# Reshaping a nanobody against an antibiotic biosynthesis monooxygenase

The target was an antibiotic biosynthesis monooxygenase from Actinomycetota.

Target sequence: MTAKDAYVAVIFTSVRTEHHQGEYAIWASRMDELVREQPGFMDHASVRDPLSRFGITVAYFADDASAAAWKQLAEHVEAQQLGREMFYSEYSVRMATVYRSYEFMAPK

Starting nanobody, numbered sequentially along its chain: EVQLVESGGGLVQPGRSLTLSCAASGFTVNTYFMGWYRQAPGKQRELVAAIIRGLPMYADSVKGRFTISRDNAKNSIYLQMNSLRPEDTALYYCAAIDPKTSKTYWGQGTQVTVSS

Predicted starting complex, target first:
Amino acid sequence: MTAKDAYVAVIFTSVRTEHHQGEYAIWASRMDELVREQPGFMDHASVRDPLSRFGITVAYFADDASAAAWKQLAEHVEAQQLGREMFYSEYSVRMATVYRSYEFMAPK
Amino acid sequence: EVQLVESGGGLVQPGRSLTLSCAASGFTVNTYFMGWYRQAPGKQRELVAAIIRGLPMYADSVKGRFTISRDNAKNSIYLQMNSLRPEDTALYYCAAIDPKTSKTYWGQGTQVTVSS
């Protein structure tokens, strides 16, 4: 079985604390800059519900090695540990193989 | 007891540079969220730069012009402000957030005025 078109999704779900919204916004902006510079980065999407503070970020990488390299960046690792202590009450990280996809864009 | 002492503010012309310093005592700066905040008259206080365990980050309005740094030996953080603009005029505060308690500690502030 070949996965020549397969790629990796890194799925981060979290619940924000009630604190430090401005600090989180700057931190999140910095993480966006870093991930965009990561070799093998393809795209990402992120949303957070303001009422429940539940959020999802999905980042796509060309392969497992690229996704693992992102996790191993010293700056990214440090930010994740601080996020555990300061920004999130809970979170999870999942990695998944994307073996099929399609896209649609409405003509407006 | 946590203390933060800012210094380095002043009056400068547009386009010039200034370096702010913040000396901390009662904690180790590399264990806290450390930030520079500013408040212009009639405006809300805003975070302009922060350093979190070695990761610097910036508000969009100062990216490319300001640089935050940390010196663990002096237990201090700094803000190098280049290409200053009149809209950077504000009282600048050093702050520290204990990540375990979420408590924020504030300095007294140092005034930066950018004017012709």

All structures and outcomes here were predicted by a model, and none was measured.

## 1. Ile97Val

The binder's Ile97, in CDR3, rested against the target's His20, Glu23 and Met86. In this model, Ile97Val appeared to leave the binder far worse at binding than the starting design, which remained the template. No reliable bound arrangement emerged. Valine is just one carbon smaller, suggesting that this site demanded a close fit.

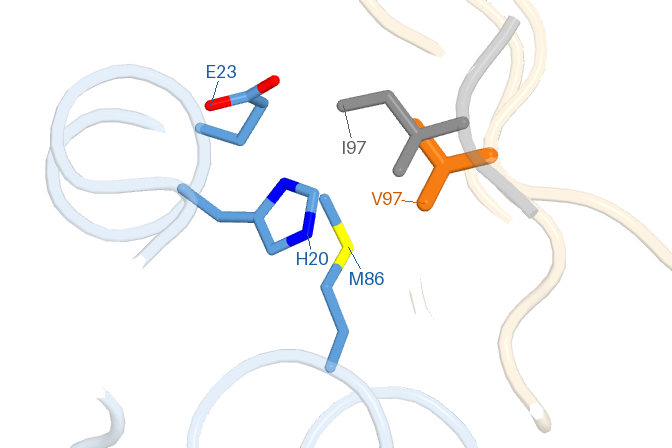
Ile97Val, with the old side chain gray, the new one orange, and target residues His20, Glu23 and Met86 blue. Here and below, any dashes link polar atoms that lie close in one sampled model; the text counts only contacts that most of the models share.

## 2. Gly54Ser

Gly54, in CDR2, had no lasting contact with the target. Our model estimated that Gly54Ser boosted binding, and this mutant became the template. The serine hydrogen-bonded to target Glu78. Elsewhere, binder Leu55 reached target Met31 and binder Pro99 reached target Glu85, while binder Ser102 stopped packing against target His20. The new bond may have helped, as may the loss of glycine's flexibility.

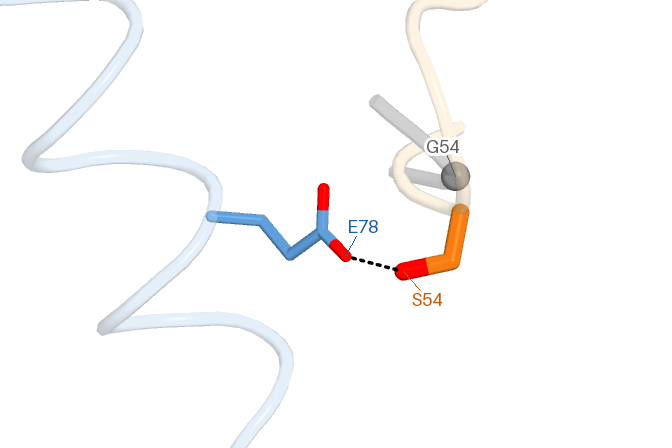
Gly54Ser beside target Glu78.

## 3. Met57Val

Met57, in CDR2, lay across the target's helical Ile26, Trp27 and Arg30. The binder with Met57Val was predicted to underperform the template by a wide margin. It could not be placed confidently on the target. A short, branched valine probably could not cover the surface that the long, flexible methionine had.

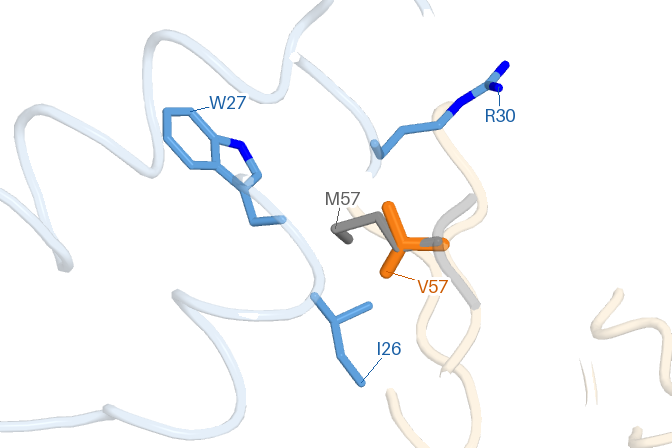
Met57Val with target Ile26, Trp27 and Arg30.

## 4. Ile52Met

Ile52, in CDR2, touched the target's Leu82. The prediction suggested that Ile52Met might render the binder about as potent as the template. Methionine kept the same contact, so one nonpolar side chain apparently stood in for another.

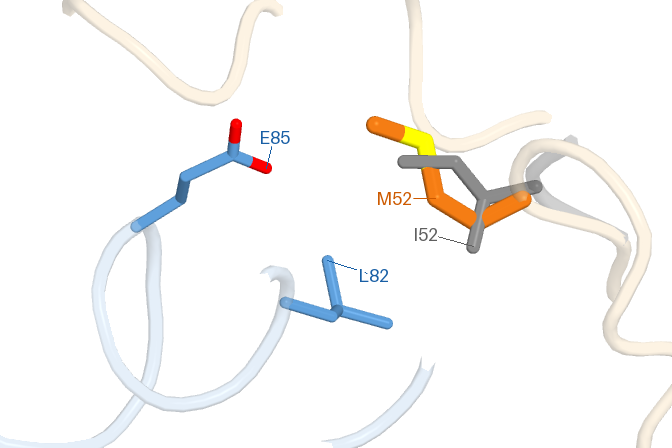
Ile52Met with target Leu82 and Glu85.

## 5. Thr104Tyr

Thr104, in CDR3, made no consistent target contact. In this model, Thr104Tyr appeared to leave binding no better or worse. Tyrosine packed against and hydrogen-bonded to target His20 and Glu23, while binder Ile97 lost its contact with that histidine. The gains may have been offset, or simply worth little.

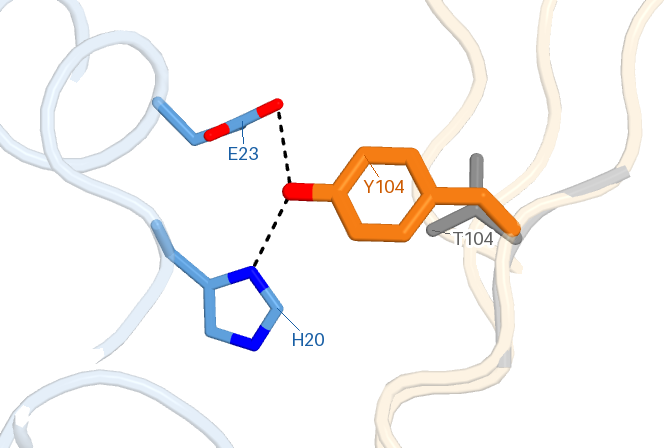
Thr104Tyr near target His20 and Glu23.

## 6. Phe33Lys

Phe33, in CDR1, nestled among the target's Glu23, Leu82 and Met86. Our model estimated that Phe33Lys sharply diminished binding. No convincing complex formed. Although lysine could in principle pair with the glutamate, its charge probably suited the leucine and methionine much less than an aromatic ring did.

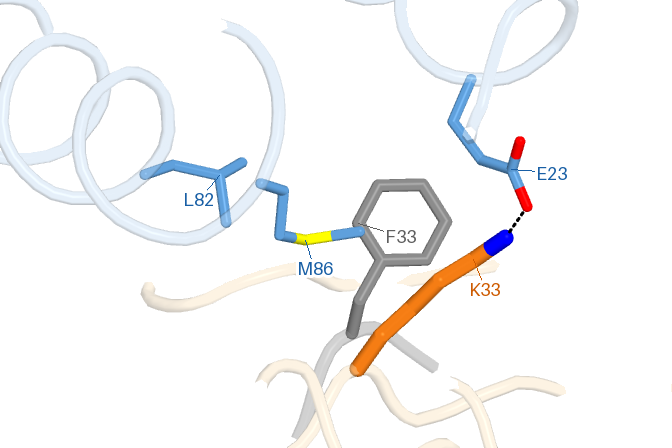
Phe33Lys with target Glu23, Leu82 and Met86.

## 7. Ile97Tyr

The template's Ile97 still contacted target His20, Glu23 and Met86. The binder with Ile97Tyr was predicted to fall far short of the template. Its position on the target was uncertain. With both a smaller and a larger replacement faring badly, the site seemed to select for isoleucine's size and shape.

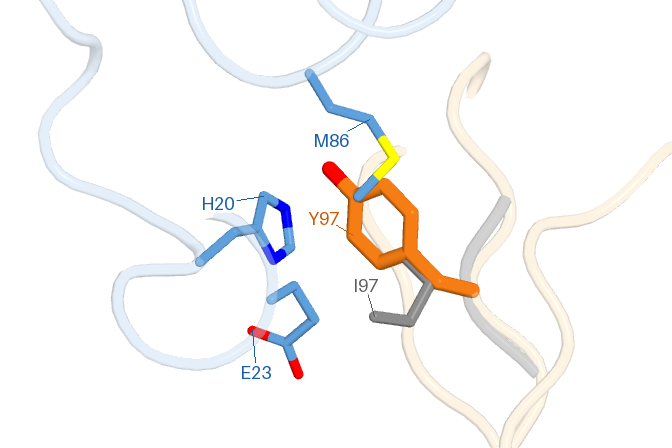
Ile97Tyr laid onto the earlier design's pose, with target His20, Glu23 and Met86.

## 8. Pro56Leu

Pro56, in CDR2, hydrogen-bonded through its backbone to the target's Arg30. The prediction suggested that Pro56Leu might render the binder more potent, and Gly54Ser+Pro56Leu became the template. Leucine only grazed that arginine, while binder Leu55 lost target Met31 and gained target Glu75. The new residue's own contacts did not explain the gain; removing proline's backbone constraint may have let the loop settle differently.

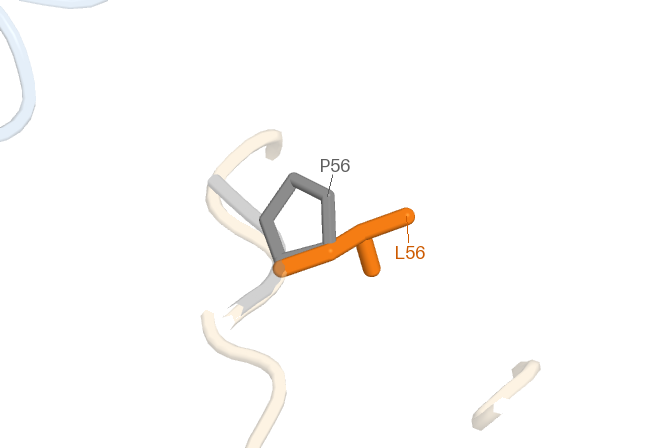
Pro56Leu, with no target residue close enough to draw.

## 9. Leu55Tyr

Leu55, in CDR2, now sat against the target's helical Glu75, Glu78 and Ala79. In this model, Leu55Tyr appeared to leave the binder much worse at binding. No trustworthy binding geometry was found. The longer, rigid tyrosine may have been too bulky to lie against this helix.

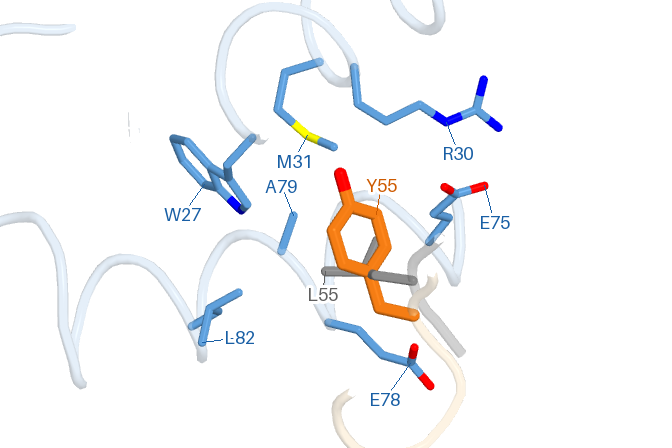
Leu55Tyr among target Trp27, Arg30, Met31, Glu75, Glu78, Ala79 and Leu82.

## 10. Pro99Ile

Pro99, in CDR3, leaned on the target's Glu85 and Met86. Our model estimated that Pro99Ile did not appreciably change binding. Isoleucine retained both contacts, although binder Arg53 stopped packing against target Glu78. Nonpolar contact here seemed not to require proline's ring.

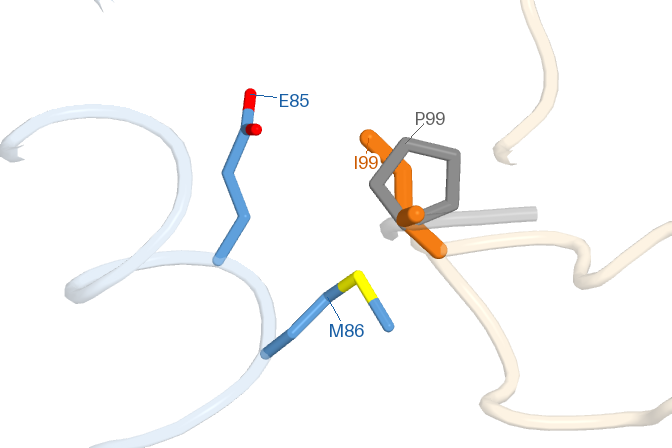
Pro99Ile beside target Glu85 and Met86.

## 11. Thr104Lys

The template's Thr104 still lacked a steady partner on the target. The binder with Thr104Lys was predicted to roughly match the template. Lysine formed a salt bridge with target Glu23. As with tyrosine here, the cost of taking polar groups out of water may have cancelled the new attraction.

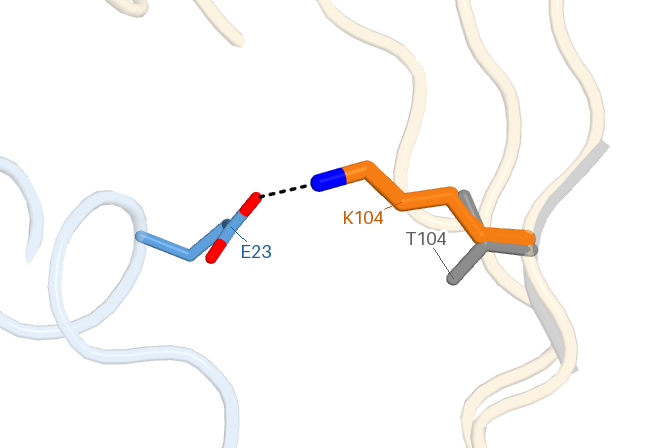
Thr104Lys beside target Glu23.

## 12. Ile52Val

Binder Ile52 remained against target Leu82. The prediction suggested that Ile52Val might leave the binder about equally potent. Valine preserved that contact, though binder Arg53 lost its packing and salt bridge with target Glu78. Taken with the methionine mutant, this suggested room for nonpolar side chains of several sizes.

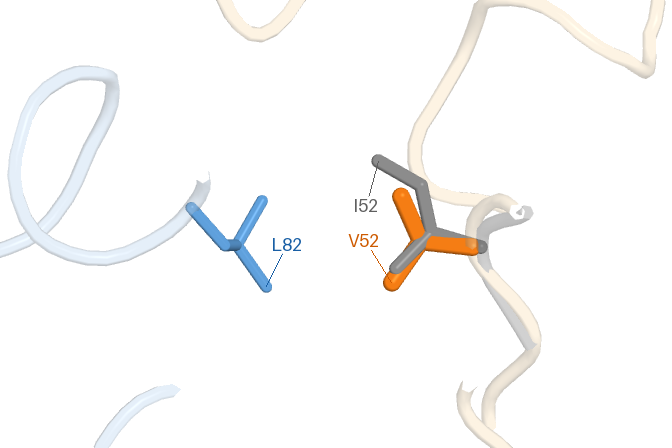
Ile52Val beside target Leu82.

## 13. Asp98Asn

Asp98, in CDR3, had no persistent contact with the target. In this model, Asp98Asn appeared to make binding neither better nor worse. Asparagine found no partner either, so the charge here probably mattered little to the interface.

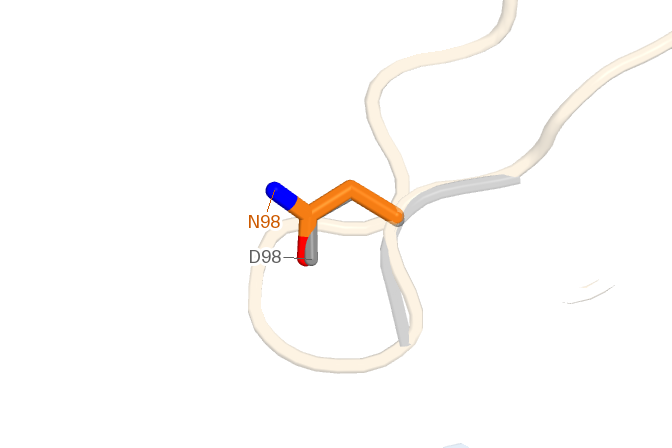
Asp98Asn, with no target residue near enough to show.

## 14. Ser102Tyr

Ser102, in CDR3, hydrogen-bonded to His20 in a target loop. Our model estimated that Ser102Tyr diminished binding. Tyrosine packed against target His19, His20 and Met86 and hydrogen-bonded to the backbone of target Glu85. However, serine's bond was gone, and binder Asp60 came close to the similarly negative target Glu33. Those costs may have outweighed the added contacts.

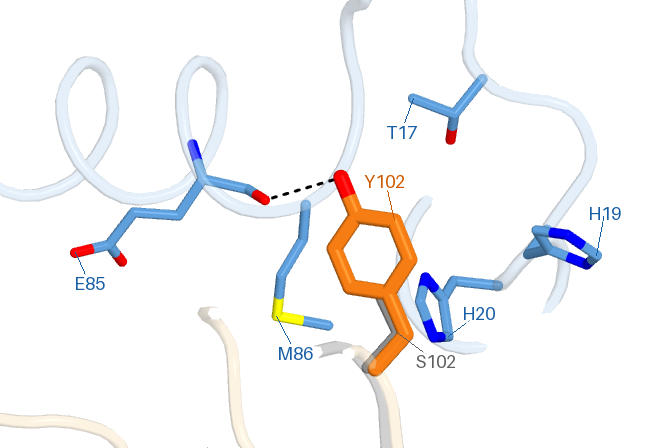
Ser102Tyr with target Thr17, His19, His20, Glu85 and Met86.

## 15. Arg53Asn

Arg53, in CDR2, lay along target Glu78 and Gln81 and formed salt bridges with target Glu78 and Glu85. The binder with Arg53Asn was predicted to underperform the template. Asparagine instead hydrogen-bonded to target Gln80. Binder Leu55 also lost target Glu75, and binder Lys63 lost its hydrogen bond to target Ser29. A short, neutral side chain probably could not replace arginine's reach and charge along this acidic helix.

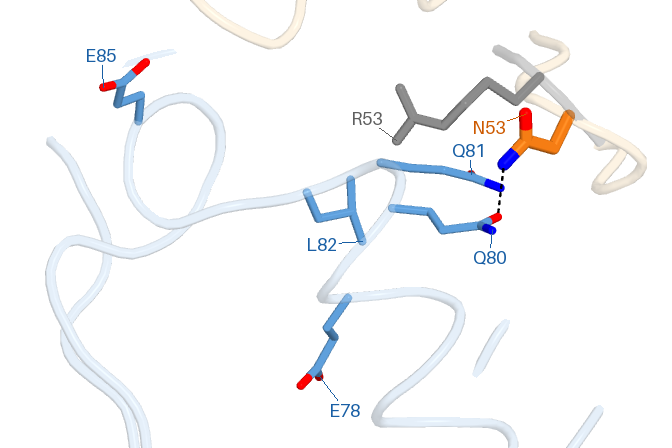
Arg53Asn with target Glu78, Gln80, Gln81, Leu82 and Glu85.

## 16. Pro99Leu

The template's Pro99 touched target Glu85 and Met86. The prediction suggested that Pro99Leu might render the binder no more or less potent. Leucine contacted target Leu82 and Met86, while binder Ser102 lost its hydrogen bond to target His20. Like isoleucine, it seemed to supply adequate nonpolar contact without improving on proline.

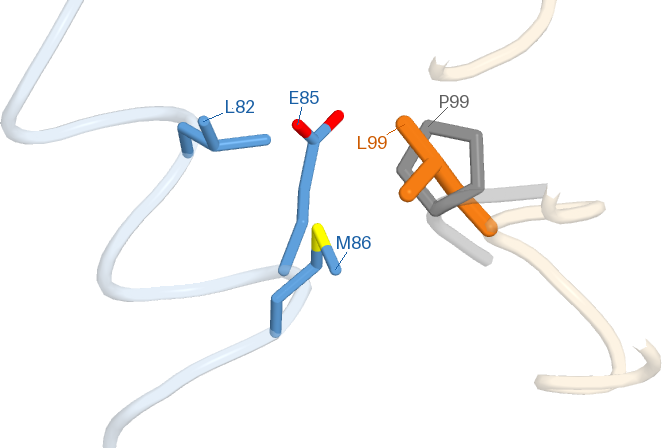
Pro99Leu with target Leu82, Glu85 and Met86.

## 17. Met57Asp

Binder Met57 still spanned target Ile26, Trp27 and Arg30. In this model, Met57Asp appeared to leave binding drastically worse. No dependable complex emerged, despite the chance of pairing aspartate with that arginine. Together with the valine mutant, this pointed to a need for length, probably with nonpolar character too.

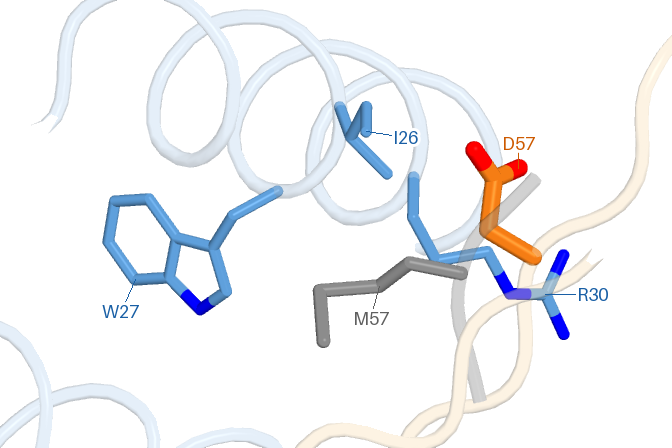
Met57Asp with target Ile26, Trp27 and Arg30.

## 18. Ser54Arg

In the current template, Ser54 only brushed the target's Glu78. Our model estimated that Ser54Arg left binding essentially unchanged. Arginine packed against that glutamate and formed a salt bridge with it. Since closer contact brought no gain, serine's earlier benefit may have owed more to replacing glycine than to a particular bond.

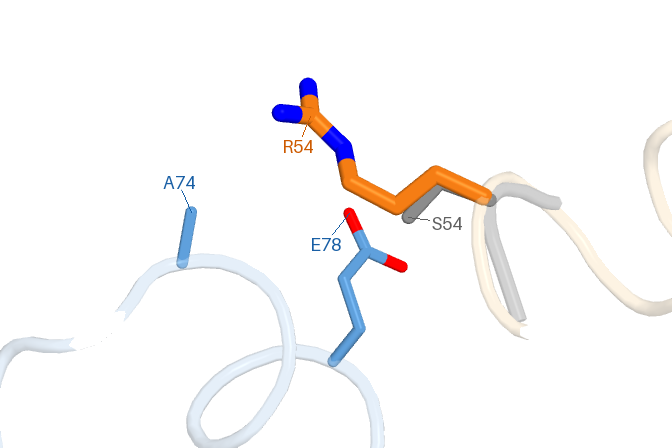
Ser54Arg with target Ala74 and Glu78.

## The best design and what the predictions favored

The best design was Gly54Ser+Pro56Leu, with both replacements in CDR2. It was predicted to bind far better than the starting nanobody, and its interface was modelled with moderate confidence.

Final sequence: EVQLVESGGGLVQPGRSLTLSCAASGFTVNTYFMGWYRQAPGKQRELVAAIIRSLLMYADSVKGRFTISRDNAKNSIYLQMNSLRPEDTALYYCAAIDPKTSKTYWGQGTQVTVSS

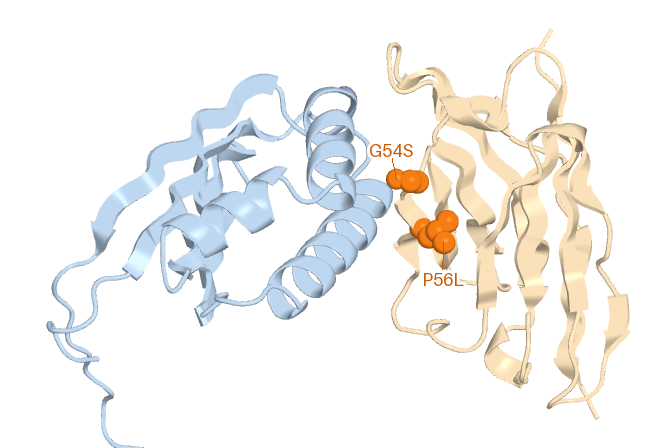
The final complex, with the target pale blue, the binder pale orange and the side chains of Gly54Ser+Pro56Leu as orange spheres.

The predictions favored closely fitted nonpolar side chains against a mostly helical target surface. The binder's aromatic Phe33 and branched Ile97 covered target Glu23 and Met86, its long Met57 crossed target Ile26, Trp27 and Arg30, and its aliphatic Leu55 lay against target Glu75, Glu78 and Ala79. Every replacement tried at these positions carried a large predicted cost.

Around that core, the model preferred a long, positive Arg53 facing target Glu78 and Glu85, and a small, polar Ser102 by target His20. It favored serine or arginine over glycine at binder position 54, and leucine over proline at 56. The framework's Tyr37, Leu47 and Lys63 also contacted the target but were never varied.

Binder positions 52 and 99 tolerated the other nonpolar residues tried, and extra contacts from 104 brought no predicted gain. The changes to avoid were resizing Ile97, shortening Met57, enlarging Leu55 or Ser102, putting charge at 33 or 57, and trading Arg53 for a short, neutral residue.